Editing a nanobody against a cupin protein

The target is a cupin domain-containing protein from Actinomycetes.

Target sequence: MSIPPRTPATAAPAEGTPPVTRTVVLDQPLAVPAVTHRVEVRRISIAAGQPAGLHTHNCPVFGSIESGSVVYQIDGGPESVLTAGDTFYEPEGVRIARFDAQDDGVTFLAYFLLGAGQTVELEFPDT

Starting nanobody, numbered sequentially along the chain: EVQLVESGGGVVQPGGSLRLSCVASRITFSISIMAWYRQTPGNQRDWLATIYYKGSAKYADSVKGRFTVSRDNAKNTVYLQMNSLRPEDTALYYCRDLINNYWGQGTLVTVSS

All structures and binding outcomes here are computed predictions, with no experimental affinity data behind them.

The first design changes the binder's Ile31 to Leu and Ile33 to Thr, and predicted binding deteriorates sharply against the starting nanobody, which serves as the reference. In the reference, these CDR1 isoleucines rest on target Gly76 and Gly77 and on target Pro91, respectively. The edited binder cannot be placed reliably, so neither edit can be singled out.

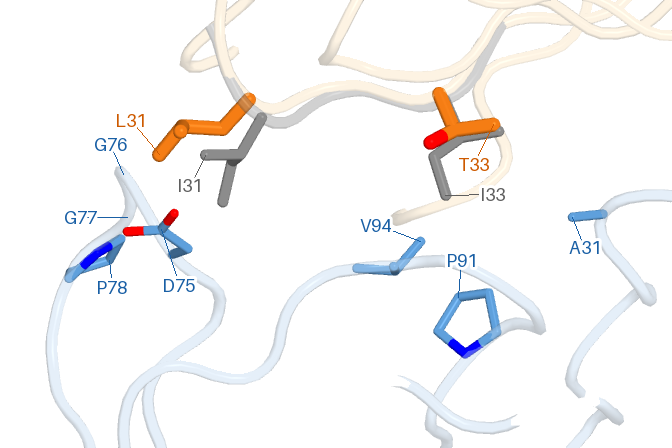
Ile31 to Leu and Ile33 to Thr, overlaid on the earlier pose near target Gly76, Gly77 and Pro91, with old side chains gray, new ones orange and target residues blue. In every panel, a dashed line is a polar contact in that particular model; the description keeps to bonds found in a majority of the models.

With Tyr52 to Leu and Lys58 to Val, predicted binding goes far down. In CDR2, Tyr52 covers target Ala31 and Val94, while Lys58 lies against target Val32. The shorter replacements may not reach these partners, although the new pose is too uncertain to tell.

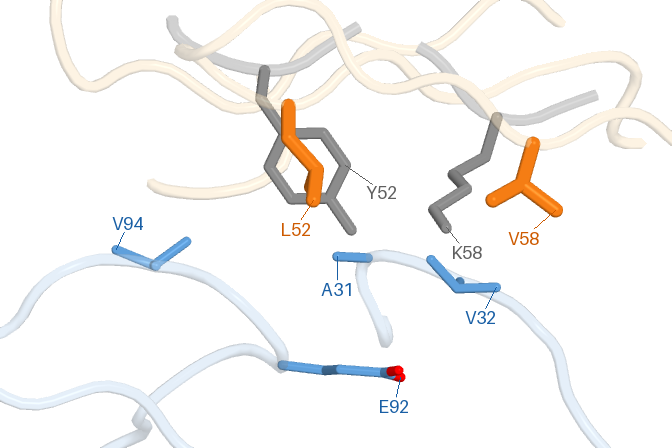
Tyr52 to Leu and Lys58 to Val, near target Ala31, Val32 and Val94.

For Ile33 to Thr with Arg96 to Tyr, the predicted trend in binding is flat. The binder shifts, and Thr33 meets target Val94 instead of Pro91, while Tyr96 in CDR3 keeps the arginine's contact with target Pro29. Gains and losses elsewhere appear to balance. Thr33 can thus be tolerated, at least in this pairing, but the reference stays.

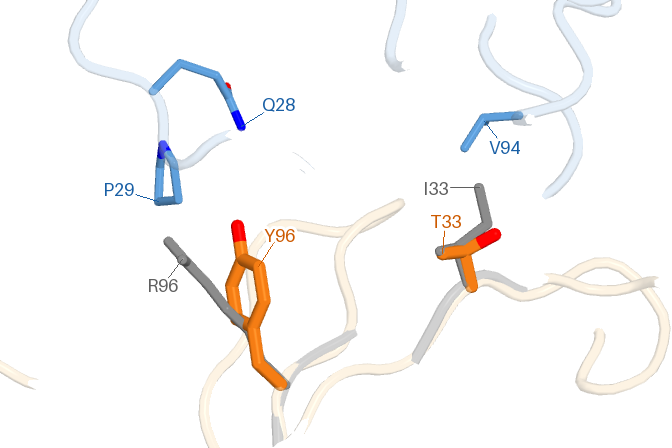
Ile33 to Thr and Arg96 to Tyr, with the old binder overlaid on the new pose, near target Pro29 and Val94.

With Tyr52 to Lys and Tyr53 to Asp, the binder is expected to hold the target less firmly. Both tyrosines lie against target Val94. Lys52 instead forms a hydrogen bond to the backbone of target Glu92, and Asp53 finds no lasting partner. One polar bond seems a poor exchange for the lost nonpolar contact.

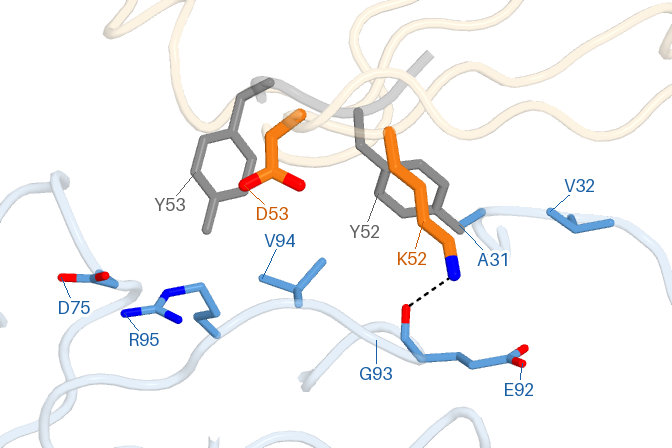
Tyr52 to Lys and Tyr53 to Asp, near target Ala31, Glu92 and Val94.

The prediction for Ser56 to Asn with Ile99 to Leu is a gain in binding. Binder position 56 makes no stable contact in either form. In CDR3, Ile99 only grazes target Gln28, whereas leucine, branching farther from the backbone, settles against the ring of target Tyr89. This contact is the likelier explanation, and both edits enter the reference.

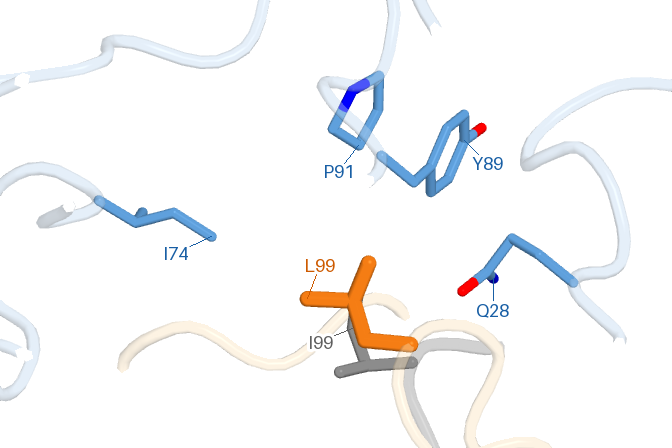
Ile99 to Leu, near target Gln28 and Tyr89.

Tyr53 to Phe with Leu98 to Ile presumably makes the binder superior to the reference in predicted binding. Phe53 still touches target Val94. Ile98, like the leucine, forms a backbone hydrogen bond to target Gln28 and rests on target Pro29 and Ala31. The binder's Ile33 now also reaches that alanine, hinting at a snugger fit. Both edits are carried forward.

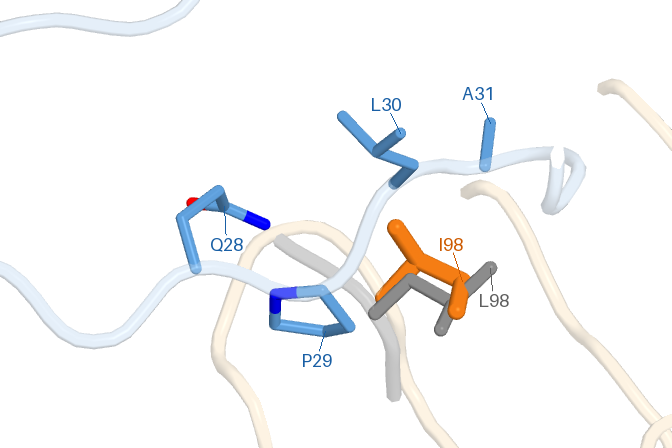
Leu98 to Ile, near target Gln28, Pro29 and Ala31.

After Tyr52 to Phe and Leu99 to Asp, modelled binding deteriorates. Phe52 keeps the tyrosine's partners and adds target Val32, but Asp99 leaves target Tyr89 and Pro91, a nonpolar surface ill suited to a carboxylate. The binder's Ile33 also loses its contacts, and a new salt bridge from binder Lys54 to target Asp75 apparently fails to compensate.

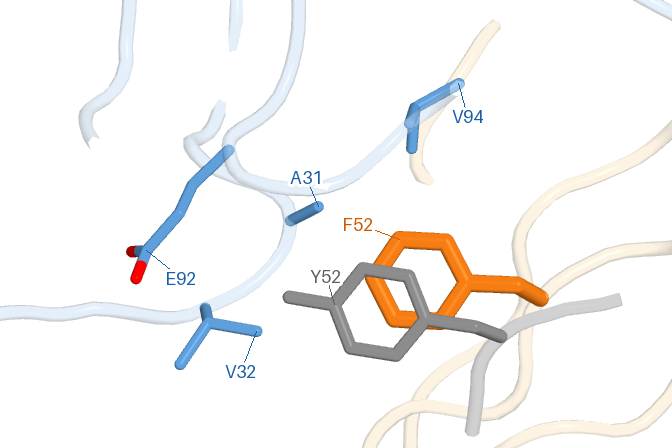
Tyr52 to Phe, near target Ala31, Val32 and Val94.

When Tyr52 to Phe is paired with Ile98 to Leu, predicted binding goes down. Both positions keep their partners, so their own contacts do not explain the result. The binder's Ile33 does lose target Ala31, the contact that arrived with Ile98. This suggests a preference for isoleucine at 98, though the missing hydroxyl at 52 may also matter.

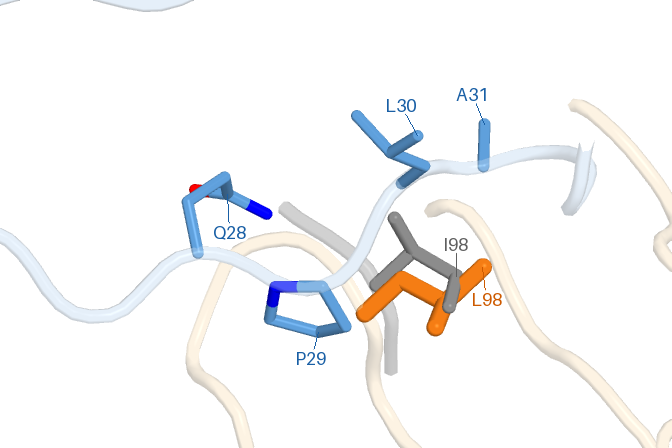
Ile98 to Leu, near target Gln28, Pro29 and Ala31.

For Ile31 to Thr with Arg96 to Tyr, the predicted trend in binding is steeply downward. Ile31 spans target Ile74, Gly76 and Gly77, but the smaller, more polar threonine keeps only Gly76. Tyr96 still meets target Pro29, while the binder's Ile98 loses it. Since Tyr96 is tolerated in an earlier design, suspicion falls mainly on Thr31.

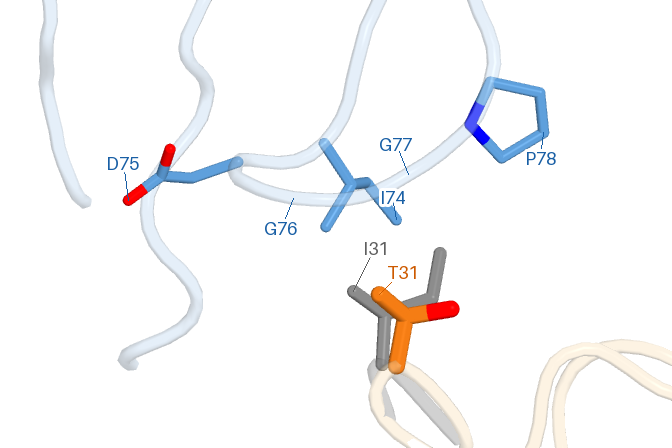
Ile31 to Thr, near target Ile74, Gly76 and Gly77.

With Thr28 to Trp and Tyr52 to Trp, the binder is predicted to hold the target about as firmly. In CDR1, Trp28 turns a glancing contact with target Pro78 into packing on Gly77 and Pro78. Trp52 keeps target Ala31, adds Val32 and hydrogen bonds to the Glu92 backbone. However, both it and binder Phe53 lose target Val94, which may cancel the gains. Neither edit is kept.

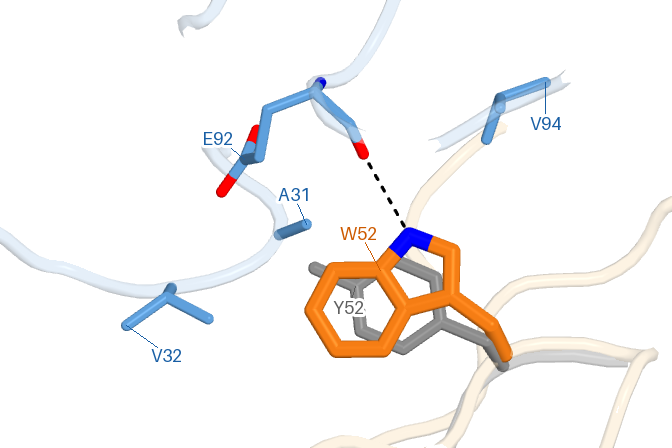
Tyr52 to Trp, near target Ala31, Val32, Glu92 and Val94.

The prediction for Lys54 to Phe with Ile98 to Asp is a large loss of binding. The edits remove a positive charge close to target Arg95 and put a negative one where isoleucine meets target Pro29 and Ala31. Burying that carboxylate could be costly, but no dependable pose emerges to support the idea.

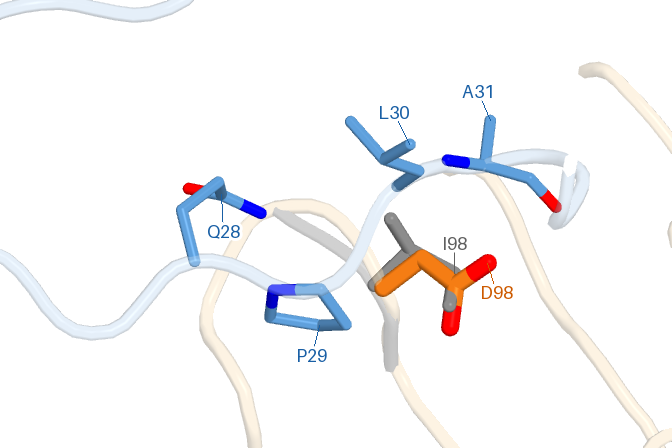
Ile98 to Asp, overlaid on the earlier pose near target Pro29 and Ala31.

Thr50 to Pro with Leu99 to Ser is expected to make the binder far inferior to the reference. Thr50 in CDR2 hydrogen bonds to the backbone of target Ala31 and touches Val32. Proline, which has no hydrogen bond donor, only leans on Ala31. The small Ser99 gives up target Tyr89 and Pro91, so two parts of the interface probably suffer together.

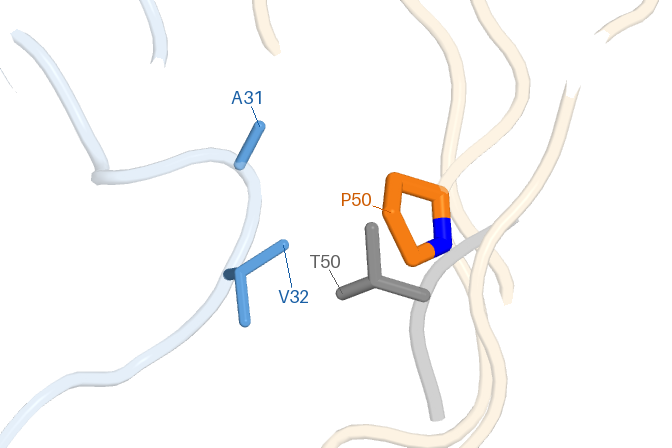
Thr50 to Pro, near target Ala31 and Val32.

After Phe53 to Glu and Leu99 to Phe, modelled binding improves. Glu53 still lies against target Val94, so that contact needs no ring. Phe99 keeps target Tyr89 and Pro91 and extends to Ile74, plausibly filling this hydrophobic patch better than leucine. The edits are not tested apart, and both pass into the reference.

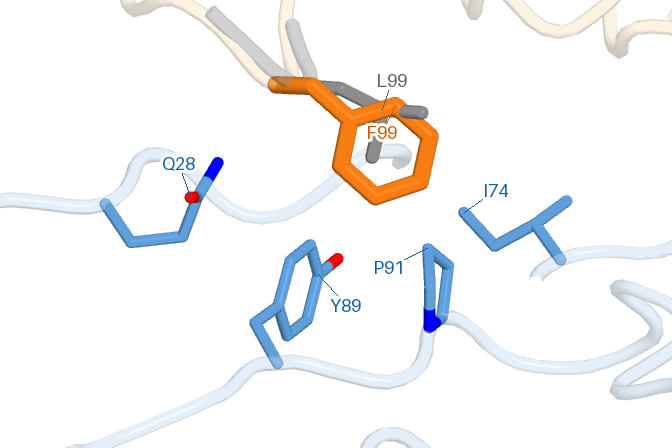
Leu99 to Phe, near target Ile74, Tyr89 and Pro91.

With Tyr52 to Gln and Phe99 to Trp, predicted binding goes down. Trp99 touches the same three target residues as phenylalanine. Gln52, much like the earlier lysine, trades packing on target Ala31, Val32 and Val94 for a hydrogen bond to the Glu92 backbone. That trade is the more evident cause, although tryptophan may also be too bulky.

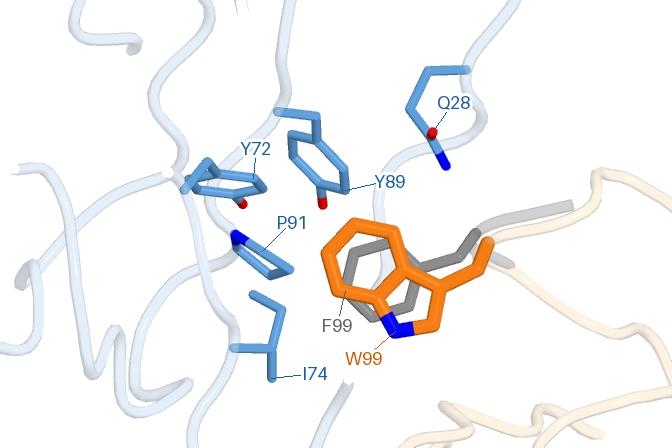
Phe99 to Trp, near target Ile74, Tyr89 and Pro91.

For Ile31 to Ala with Tyr52 to Val, the predicted trend in binding is downward. Ala31 of the binder merely brushes the target stretch from Ile74 to Gly77, and Val52 retains only target Val94. Both side chains remain nonpolar, which suggests that size matters as well. A new hydrogen bond from binder Glu53 to the backbone of target Arg95 seems insufficient to make up the loss.

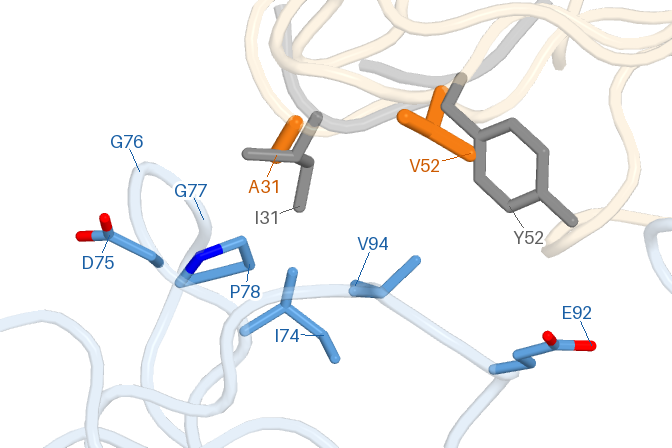
Ile31 to Ala and Tyr52 to Val, near target Ile74, Gly76, Gly77 and Val94.

With Tyr52 to Ser and Asn101 to Phe, the binder is expected to hold the target far less firmly. Ser52 keeps none of the tyrosine's contacts. In CDR3, Asn101 hydrogen bonds to the backbone of target Asp27 and rests on Pro29, whereas phenylalanine can only lie against Asp27. The binder's Ile98 also loses target Pro29, suggesting that the loop loosens.

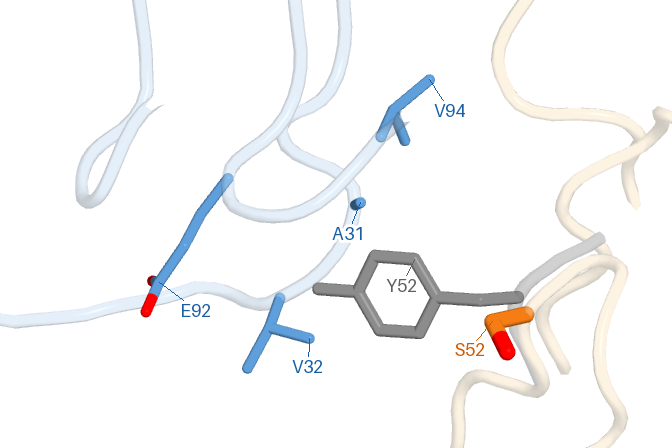
Tyr52 to Ser, near target Ala31, Val32 and Val94.

The prediction for Ile31 to Lys with Asn101 to Leu is a large loss of binding. Lys31 keeps only target Gly76, and Leu101 cannot replace the hydrogen bond to target Asp27. Binder Arg96 and Ile98 both leave target Pro29. As in the preceding design, this hints that the asparagine helps seat CDR3.

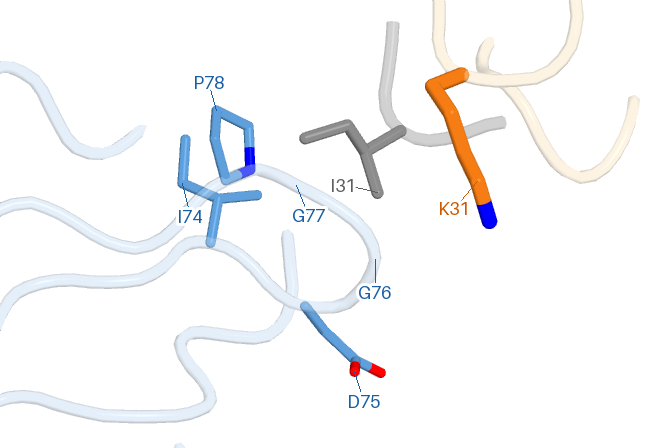
Ile31 to Lys, near target Ile74, Gly76 and Gly77.

Ile33 to Gly with Glu53 to Pro is predicted to make the binder far inferior to the reference. Lacking a side chain, Gly33 loses target Ala31 and Pro91, while Pro53 leaves target Val94 and only skims Asp75. Neighboring binder residues shed contacts too, perhaps because glycine and proline alter the shapes of their loops.

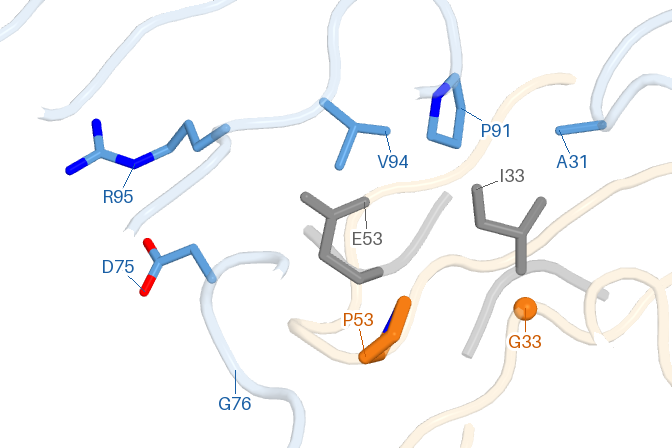
Ile33 to Gly and Glu53 to Pro, near target Ala31, Pro91 and Val94.

After Ser30 to Thr and Ile98 to Tyr, modelled binding deteriorates sharply. Ser30 in CDR1 has only a faint contact with target Gly76, whereas Ile98 sits against target Pro29 and Ala31, where a tyrosine may not fit. This remains conjecture, because the model finds no trustworthy pose.

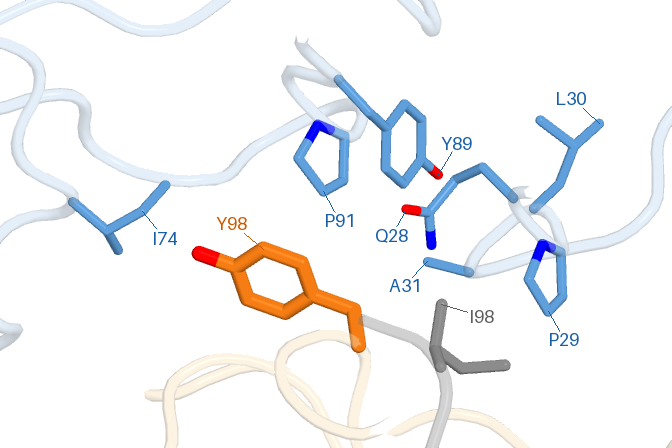
Ile98 to Tyr, near target Gln28, Pro29 and Ala31.

The best design overall is the reference carrying Tyr53 to Glu, Ser56 to Asn, Leu98 to Ile and Ile99 to Phe. Its interface is modelled with confidence, and its predicted binding is far better than that of the starting nanobody.

Final sequence: EVQLVESGGGVVQPGGSLRLSCVASRITFSISIMAWYRQTPGNQRDWLATIYEKGNAKYADSVKGRFTVSRDNAKNTVYLQMNSLRPEDTALYYCRDIFNNYWGQGTLVTVSS

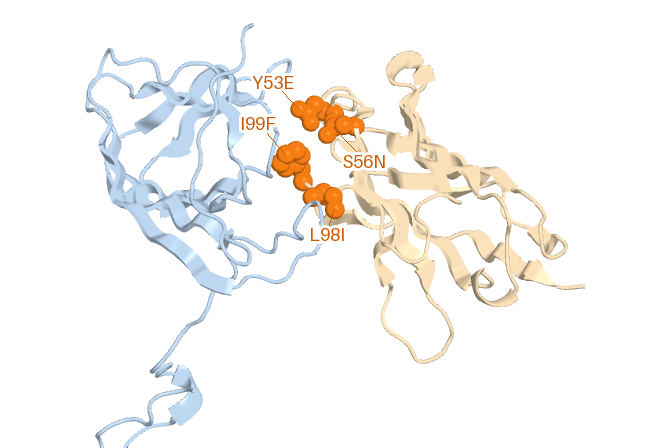
The final complex, with the target pale blue, the binder pale orange and side chains that differ from the start as orange spheres.

Against this target, the predictions favor well-fitted nonpolar side chains supported by hydrogen bonds to the target's backbone. They favor phenylalanine at binder position 99, covering target Ile74, Tyr89 and Pro91, and isoleucine at 98, on target Pro29 and Ala31. The binder's Ile31 suits the target's Ile74, Gly76 and Gly77, and its Ile33 bridges target Ala31 and Pro91. Position 52 appears to need a large aromatic residue that can also hydrogen bond, either tyrosine or possibly tryptophan. Binder Thr50 and Asn101 are best kept for their bonds to the backbone of target Ala31 and Asp27, while positions 53 and 96 seem more accommodating.

Because the edits come in pairs, these preferences are inferences. The predictions disfavor small or charged side chains at binder positions 31, 52 and 99, aspartate or tyrosine at 98, glycine at 33, proline at 50 or 53, and nonpolar replacements for Asn101.